The target was ribulose-phosphate 3-epimerase.

Target sequence: MKYVIAPSILSADFTQLGKDIKETEEGGAAYLHFDVMDGMFVPNISFGIPVMKSIRKATHQVMDAHLMVQDPIRYVKAFKEAGADLITVHLEACPDVRKTLTEIKDLGIMAGLSICPETPVEEIREYLEYVDMILIMSVHPGAGGQKFMEESLDRIRETRKMIEESGKEIDIQVDGGVKLENARKILDAGANILVAGSAVFGDNIVENTRKFVEIFRDYE

Starting minibinder: MTYEDFYFKTQTLSFIRRLRDPRISAERKRRLAEHYRRFAEKVRREHGATPVYRRGRRQFAEALRRL

In silico complex, binder last:
């Protein structure tokens, strides 16, 4: 199983975004986590297509689009064309989850499905054949500065068990309150892709990123 | 509205959509309704019964009656 740190550019310095992104790549981050918020599914607006097109040129990292967007099927083609390699949609935001996931896969890119903390893990079972990744939110989406919700550890364990029982190879991504101090607990529960914002960005991006990669050596 | 009201509204609409999905069994719909009730009770205890909360609860109850 491959282990990945996915830095969330929501925490990057947008006056030096290209530099910040290159430092995450130098530090060993294979993914770049691109948080799209529309003010409808979550009460904030972040960034989208023009920003992704611009930064696509600056990196070879997997462009990991997290669509906190109501009825996201409307945008999956546009994000693929902007350079997304992986598009994750929220179960809670899709009038038709299966159709949305199928359209992502039909574009020839990876599909992810996210659930908010209040959505039962059982709800994803029927969609496992349509996804490459499950994103377990460990905070409520769309607000910064939230602490990791400890109950997420059991949700991660339940998700990994469900995936193993299915016989499918599906990644588990975790987003929300991830720090070096809790990374091992999250990996031990069965996650293999960690999203981190402020734990990576700021001073010493390369070193902060490398510290996550060094933890992964104990799991590979 | 507050973040908590926004989140409750969004989650309530999601639960209603799933209750209305004909592909979901009656047993799963009962489990979803039970899970929503526990979630809503937690929200009321922690944040109170705001106008947004009351509207969401009414919308959910209406969806249940139509099953």
């Amino acid at each position: 199983m491959k282990y990945v740190i996915a830095p969330s550019i929501l925490s990057a310095d947008f006056t030096q975004l290209g530099k910040d992104i290159k430092e995450t790549e130098e530090g060993g981050a294979a993914y770049l986590h691109f948080d799209v918020m529309d003010g409808m599914f979550v009460p904030n607006i972040s960034f989208g297509i023009p920003v992704m097109k611009s930064i696509r040129k600056a990196t070879h990292q997997v462009m990991d689009a997290h669509l906190m967007v109501q009825d996201p099927i409307r945008y999956v083609k546009a994000f693929k064309e902007a350079g997304a390699d992986l598009i994750t949609v929220h179960l809670e935001a899709c009038p038709d989850v299966r159709k949305t996931l199928t359209e992502i896969k039909d574009l020839g890119i990876m599909a992810g499905l996210s659930i908010c903390p209040e959505t039962p893990v059982e709800e994803i079972r029927e969609y496992l054949e349509y996804v490459d990744m499950i994103l377990i939110m460990s905070v409520h989406p769309g607000a910064g500065g939230q602490k990791f919700m400890e109950e997420s550890l059991d949700r991660i364990r339940e998700t990994r068990k469900m995936i193993e029982e299915s016989g499918k190879e599906i990644d588990i991504q975790v987003d929300g309150g991830v720090k070096l101090e809790n990374a091992r607990k999250i990996l031990d529960a069965g996650a293999n892709i960690l999203v981190a914002g402020s734990a990576v960005f700021g001073d010493n991006i390369v070193e902060n990123t490398r510290k996550f990669v060094e933890i992964f050596r104990d799991y590979e | 509205m507050t973040y908590e009201d926004f989140y409750f509204k969004t989650q309530t609409l999601s639960f209603i959509r799933r209750l209305r999905d004909p592909r979901i069994s009656a047993e799963r719909k009962r489990r979803l309704a039970e899970h929503y009730r526990r979630f809503a009770e937690k929200v009321r205890r922690e944040h109170g019964a705001t106008p947004v909360y009351r509207r969401g609860r009414r919308q959910f109850a209406e969806a249940l009656r139509r099953l």

All structures and binding changes described here were predicted by a computational model, not measured.

## Variant 1: p.His35Arg

Binder His35, on helix 2, hydrogen-bonded to the backbone of target Glu118 and rested against Pro120. Our model suggested that p.His35Arg severely hindered recognition of the target. Arginine made no lasting contact, probably because it was too long to donate the same short-range bond. The starting design remained the incumbent, the best so far.

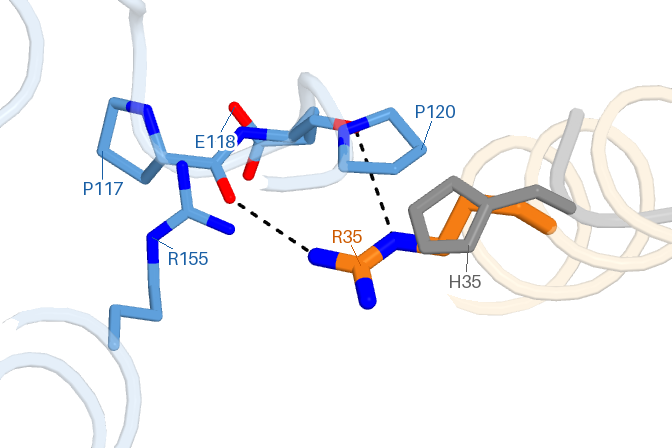
The p.His35Arg edit near target Glu118 and Pro120, with the old side chain gray, the new one orange and target residues blue. These views use one predicted model apiece and draw its polar contacts as dashes; only those that persist from model to model count as bonds in the text.

## Variant 2: p.Leu32Asn

Binder Leu32, also on helix 2, lay against target Pro120 and Glu123. With p.Leu32Asn under evaluation, the result was a looser predicted binder than the incumbent. Asparagine kept neither contact, and the binder shifted, its Phe6 leaving target Met40 and Phe41 while other contacts formed. A polar amide was presumably a poor cover for the nonpolar proline ring.

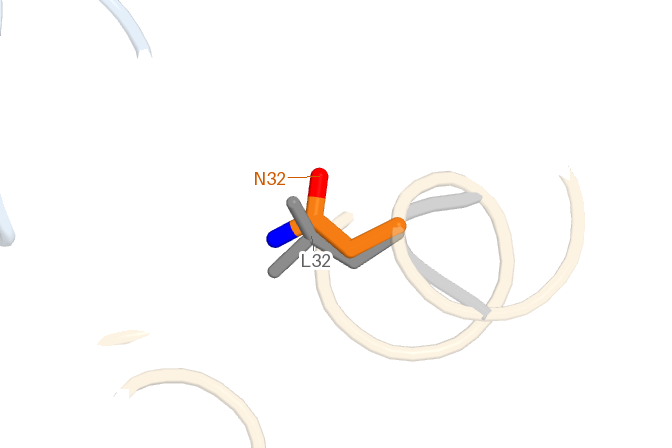
The p.Leu32Asn edit, with the two binders superposed.

## Variant 3: p.Arg17Met and p.His35Asn

Binder Arg17, on helix 1, hydrogen-bonded to the backbone of target Glu92 and touched Pro95, while binder His35 met target Glu118 and Pro120. Introduced together, p.Arg17Met and p.His35Asn were about neutral for predicted binding. The binder sat differently, with methionine against target Met40 and Gln70, and asparagine touching Glu118 and hydrogen-bonding to Thr119. These contacts may have offset those lost. Neither edit was carried forward.

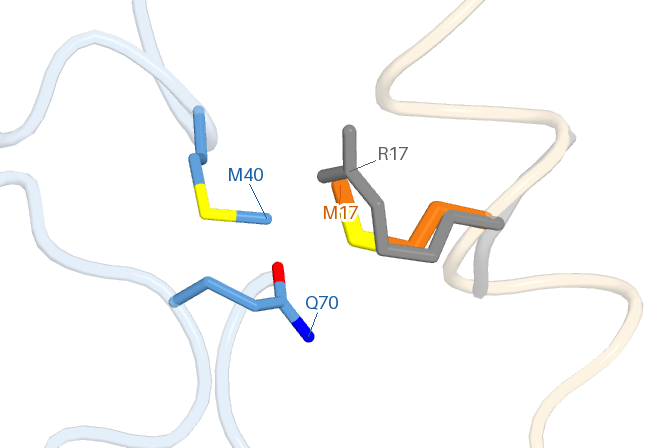
The p.Arg17Met edit near target Met40 and Gln70, with the binders superposed.

## Variant 4: p.Phe6Ile and p.Arg17Val

Binder Phe6, on helix 1, nestled against the target loop of Met40, Phe41, Val42 and Pro43; binder Arg17 engaged target Glu92 and Pro95. Our calculations indicated that p.Phe6Ile with p.Arg17Val strongly disfavored complex formation. The binder could not be placed reliably, so contacts offered no explanation, and the two effects could not be separated.

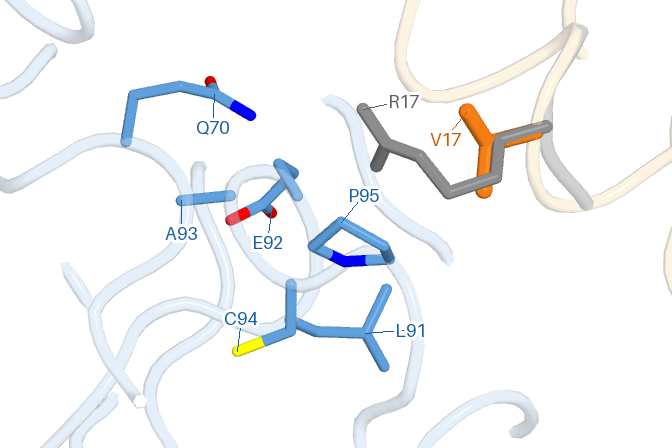
The p.Arg17Val edit, overlaid on the incumbent near target Glu92 and Pro95.

## Variant 5: p.Arg17Gln

This edit changed only binder Arg17, the partner of target Glu92 and Pro95. Versus the incumbent, p.Arg17Gln was predicted to bind worse. Glutamine still touched Pro95 but bonded to the backbone of target Cys94 instead. Its shorter, neutral side chain apparently could not replace arginine's grip on Glu92.

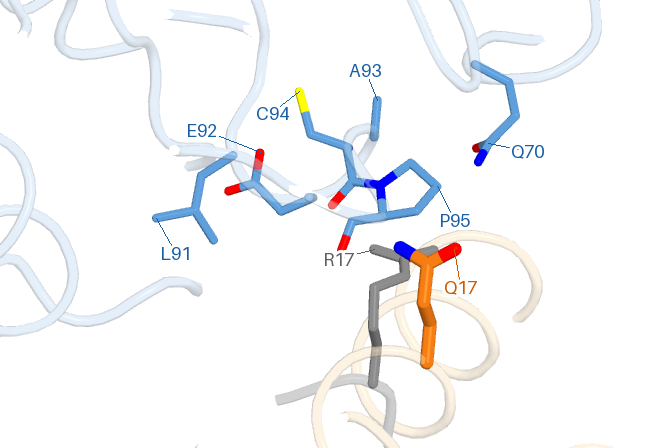
The p.Arg17Gln edit beside target Glu92, Cys94 and Pro95.

## Variant 6: p.Tyr7Arg

Binder Tyr7, on helix 1, leaned on target Glu118 and His140. Our model suggested that p.Tyr7Arg hindered recognition. Yet arginine retained His140 and formed a salt bridge with Glu118, which binder Gln11 now also touched. Charged groups must shed water to pair, so the bridge may not have repaid the loss of the aromatic ring.

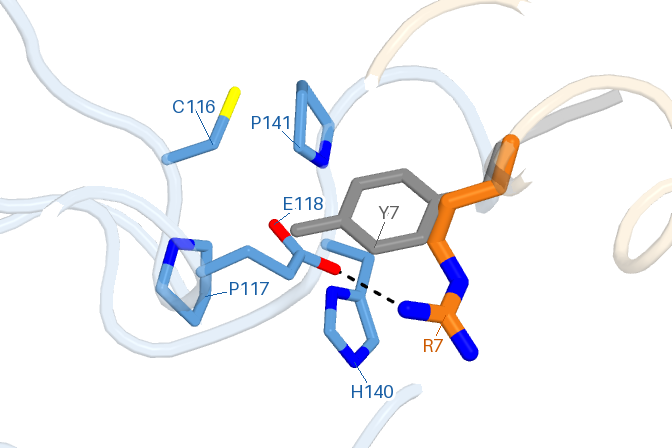
The p.Tyr7Arg edit with target Glu118 and His140.

## Variant 7: p.Arg17Asn

Here asparagine replaced binder Arg17, which reached target Glu92 and Pro95. The p.Arg17Asn variant was modelled as a far looser binder than the incumbent. It adopted another orientation, in which asparagine only grazed target Met40 and Gln70. The side chain was likely too short either to keep the original bond or to settle into this alternative site.

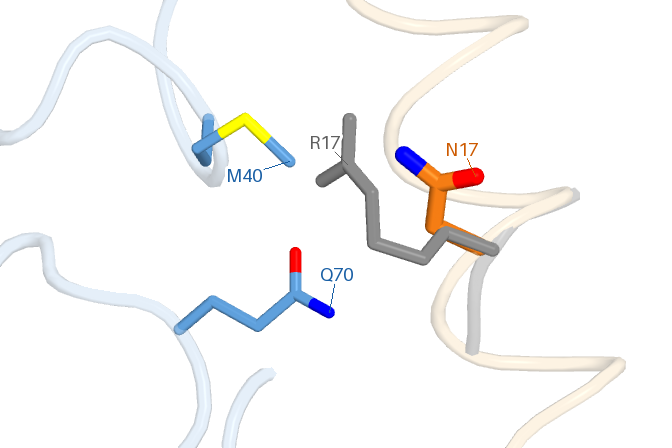
The p.Arg17Asn edit near target Met40 and Gln70, with the binders superposed.

## Variant 8: p.Tyr7Ile

Binder Tyr7, whose side chain met target Glu118 and His140, became a branched aliphatic residue. Introduced into this binder, p.Tyr7Ile was a setback for predicted binding. Isoleucine merely brushed target His140 and Pro141, although binder Arg23 gained a salt bridge to target Asp96. Together with the arginine result, this suggested that tyrosine's broad ring mattered more than charge or hydrophobicity alone.

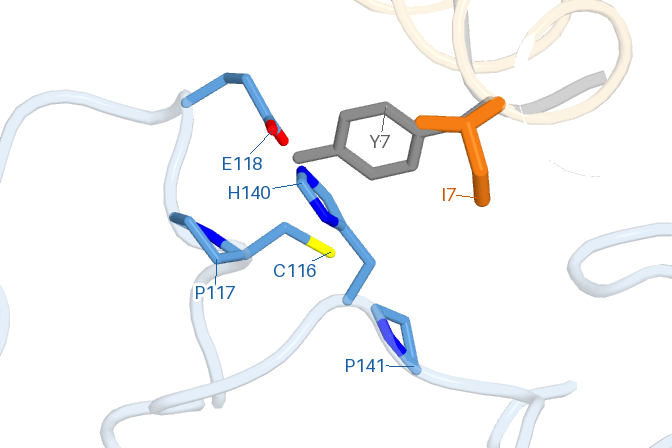
The p.Tyr7Ile edit with target Glu118, His140 and Pro141.

## Variant 9: p.Tyr3Ile and p.Arg18Lys

On helix 1, binder Tyr3 touched target Pro43, His140 and Ala143 and hydrogen-bonded to the backbone of His140 and Pro141. Binder Arg18 contacted target Leu91 and formed a salt bridge with Glu123. Our calculations indicated that p.Tyr3Ile with p.Arg18Lys greatly disfavored complex formation. No trustworthy arrangement emerged. Losing tyrosine's ring and hydroxyl was a plausible cause, but lysine could also have contributed.

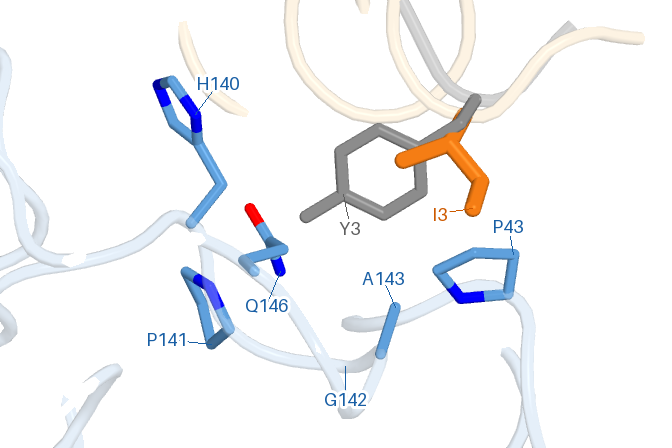
The p.Tyr3Ile edit among target Pro43, His140, Pro141 and Ala143.

## Variant 10: p.Phe39Trp

Binder Phe39, on helix 2, sat against target Glu118. Versus the incumbent, p.Phe39Trp was predicted to bind better. Tryptophan kept the same partner, and binder Gln11 gained contact with target Cys116. The larger ring may have covered the glutamate more fully. This variant became the incumbent.

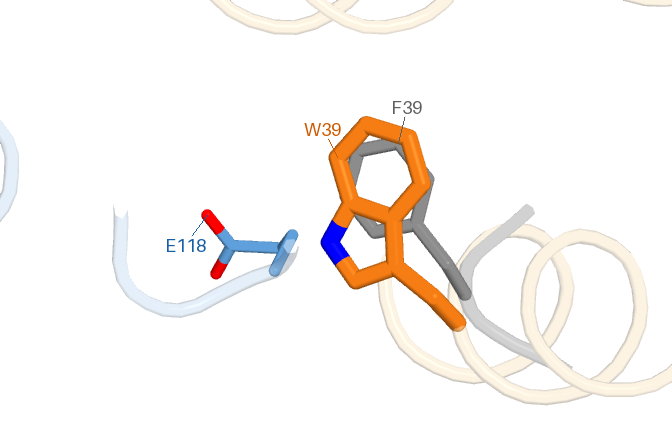
The p.Phe39Trp edit beside target Glu118.

## Variant 11: p.Thr10Ile and p.Arg55Glu

In the new incumbent, binder Thr10 on helix 1 only skimmed target Met40 and Phe41, and binder Arg55 on helix 3 had no persistent target partner. Our model suggested that p.Thr10Ile with p.Arg55Glu enhanced recognition. Isoleucine settled against Phe41, while the glutamate found no stable contact. Better hydrophobic packing seemed the simplest explanation, although the charge reversal could have acted at a distance. Both edits were carried forward.

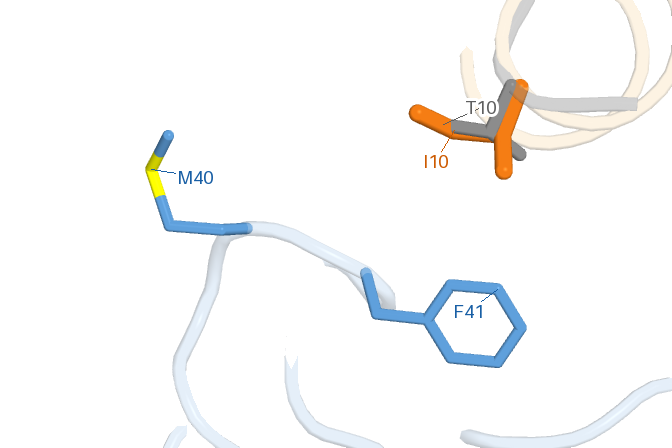
The p.Thr10Ile edit with target Met40 and Phe41.

## Variant 12: p.Ser14Arg and p.His35Tyr

Binder Ser14, on helix 1, touched target Glu92, and binder His35 still engaged target Glu118 and Pro120. The pair evaluated, p.Ser14Arg and p.His35Tyr, gave a much looser predicted binder than the incumbent. Its placement was too uncertain to assign contacts. Both replacements were bulkier, and either might have crowded the interface.

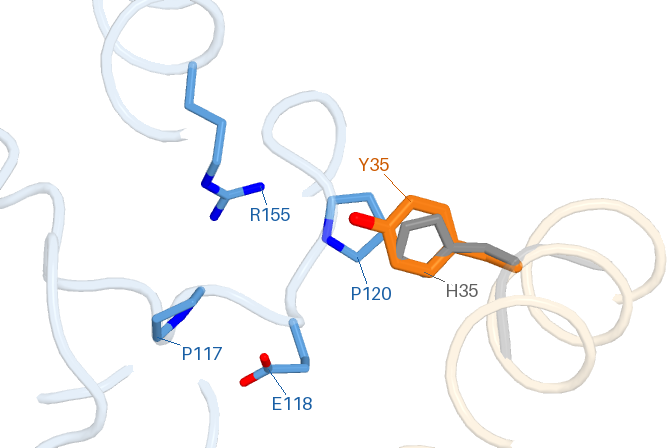
The p.His35Tyr edit near target Glu118 and Pro120.

## Variant 13: p.Leu32Pro

Binder Leu32 covered target Pro120 and Glu123 from within helix 2. Introduced here, p.Leu32Pro was a major setback for computed binding. Proline held neither partner; binder Tyr7 and Gln11 also lost target Cys116, and binder Phe15 lost target Pro120. As with asparagine, leucine's packing disappeared, and proline, lacking a backbone amide hydrogen, probably disturbed the helix too.

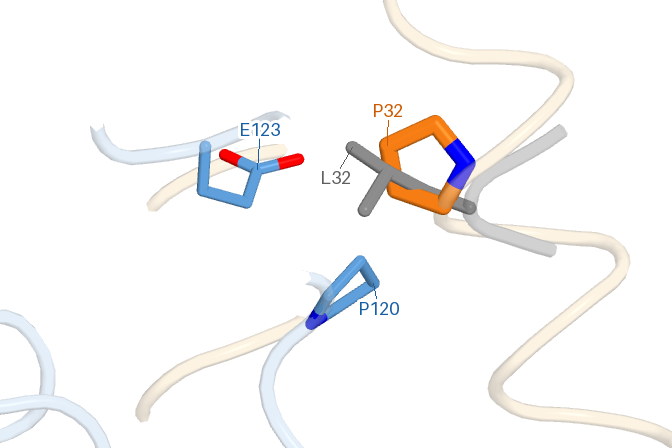
The p.Leu32Pro edit with target Pro120 and Glu123.

## Variant 14: p.Phe6Leu

Binder Phe6 spanned the target loop from Met40 to Pro43. Our calculations indicated that p.Phe6Leu strongly disfavored complex formation. Leucine reached only Pro43, and the binder slid: its Ile10 met target Val42 and Pro43, while its Tyr7 left target Cys116 and Glu118. The phenyl ring appeared to seat helix 1 in a way the smaller side chain could not.

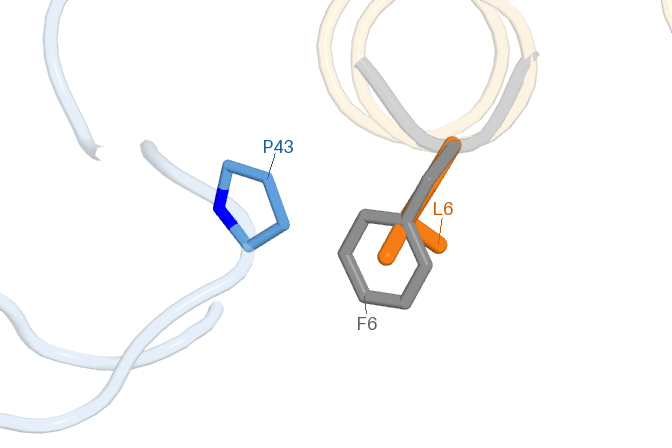
The p.Phe6Leu edit beside target Pro43, with the binders superposed.

## Variant 15: p.His35Glu and p.Trp39Phe

Binder His35 and Trp39 both engaged target Glu118, with the histidine also touching Pro120. Versus the incumbent, p.His35Glu with p.Trp39Phe was predicted to bind far worse. Phenylalanine kept Glu118 and glutamate kept Pro120, but the backbone hydrogen bond vanished, as did salt bridges from binder Arg18 to target Glu123 and Glu126. A carboxylate cannot donate that bond and was probably repelled by this acidic surface. Undoing the tryptophan edit likely added to the cost.

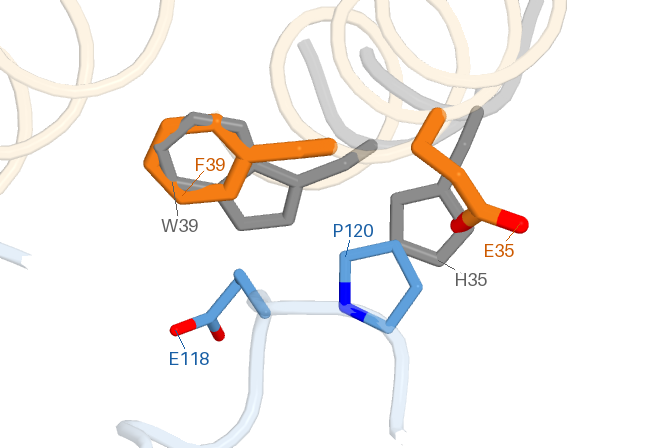
The p.His35Glu and p.Trp39Phe edits with target Glu118 and Pro120.

## Variant 16: p.Gln11Met

Binder Gln11, on helix 1, contacted target Cys116. Our model suggested that p.Gln11Met enhanced recognition. Methionine retained Cys116 and also reached target Glu92, Glu118 and Thr119. Its flexible, nonpolar chain probably filled the space between these residues without burying an amide. This variant became the incumbent.

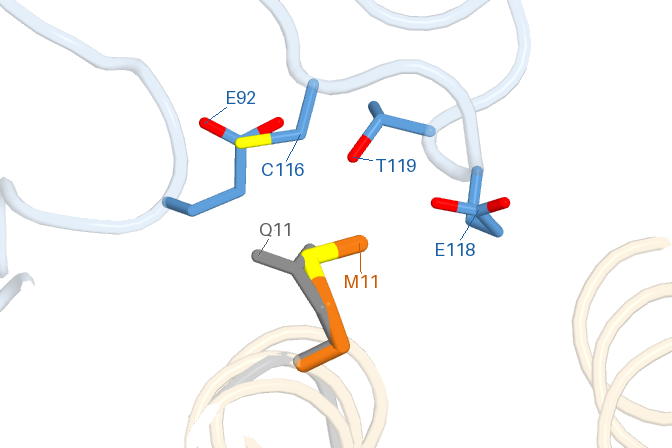
The p.Gln11Met edit among target Glu92, Cys116, Glu118 and Thr119.

## Variant 17: p.Arg17Tyr

Binder Arg17 still bonded to the backbone of target Glu92 and lay along Pro95. When p.Arg17Tyr was evaluated, the result was a far looser predicted binder than the incumbent. Tyrosine formed no lasting contact, perhaps because its rigid ring could not follow arginine's path to the backbone.

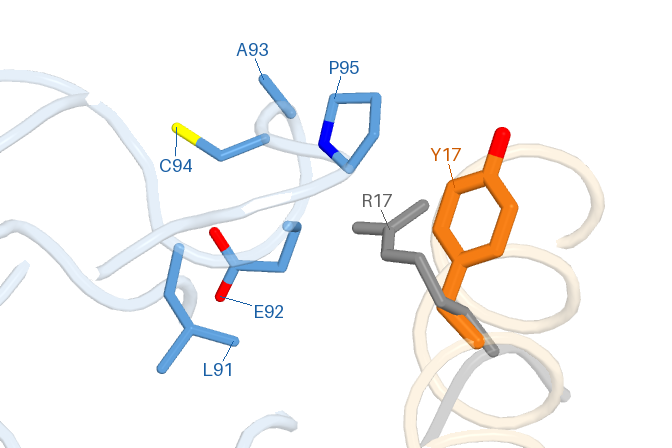
The p.Arg17Tyr edit near target Glu92 and Pro95.

## The resulting design

The best design carried p.Thr10Ile, p.Gln11Met, p.Phe39Trp and p.Arg55Glu. It was predicted to bind far better than the start, through a confidently modelled interface.

Final sequence: MTYEDFYFKIMTLSFIRRLRDPRISAERKRRLAEHYRRWAEKVRREHGATPVYREGRRQFAEALRRL

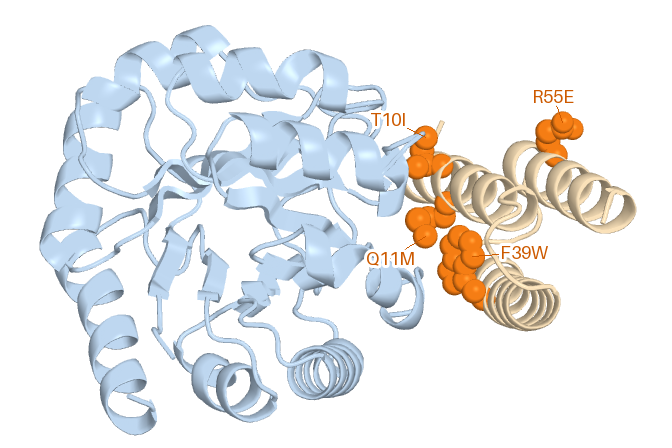
The whole final complex, with the target pale blue, the binder pale orange and side chains differing from the start as orange spheres.

On binder helix 1, the predictions favored aromatic residues at positions 3, 6 and 7, against the target loops around Phe41, Glu118 and His140. They also favored flexible, nonpolar Met11 near target Cys116, hydrophobic Ile10 against target Phe41, and small Ser14 beside target Glu92. The evidence for binder positions 3, 10 and 14 came only from paired edits.

On helix 2, the predictions favored nonpolar Leu32 over target Pro120, a compact hydrogen-bond donor such as His35 for the backbone of target Glu118, and the large ring of Trp39 against that same residue. Binder Arg17 supplied a long donor for the backbone of target Glu92. Binder Arg18 and Arg28 complemented the target's acidic Glu123 and Glu126 patch, although Arg18 was never edited alone and Arg28 never at all.

The predictions argued against shrinking the aromatic anchors, putting asparagine or proline at position 32, and placing bulky or acidic residues at position 35. They also discouraged replacing Arg17, whose loss was tolerated only in a paired edit that repositioned the binder.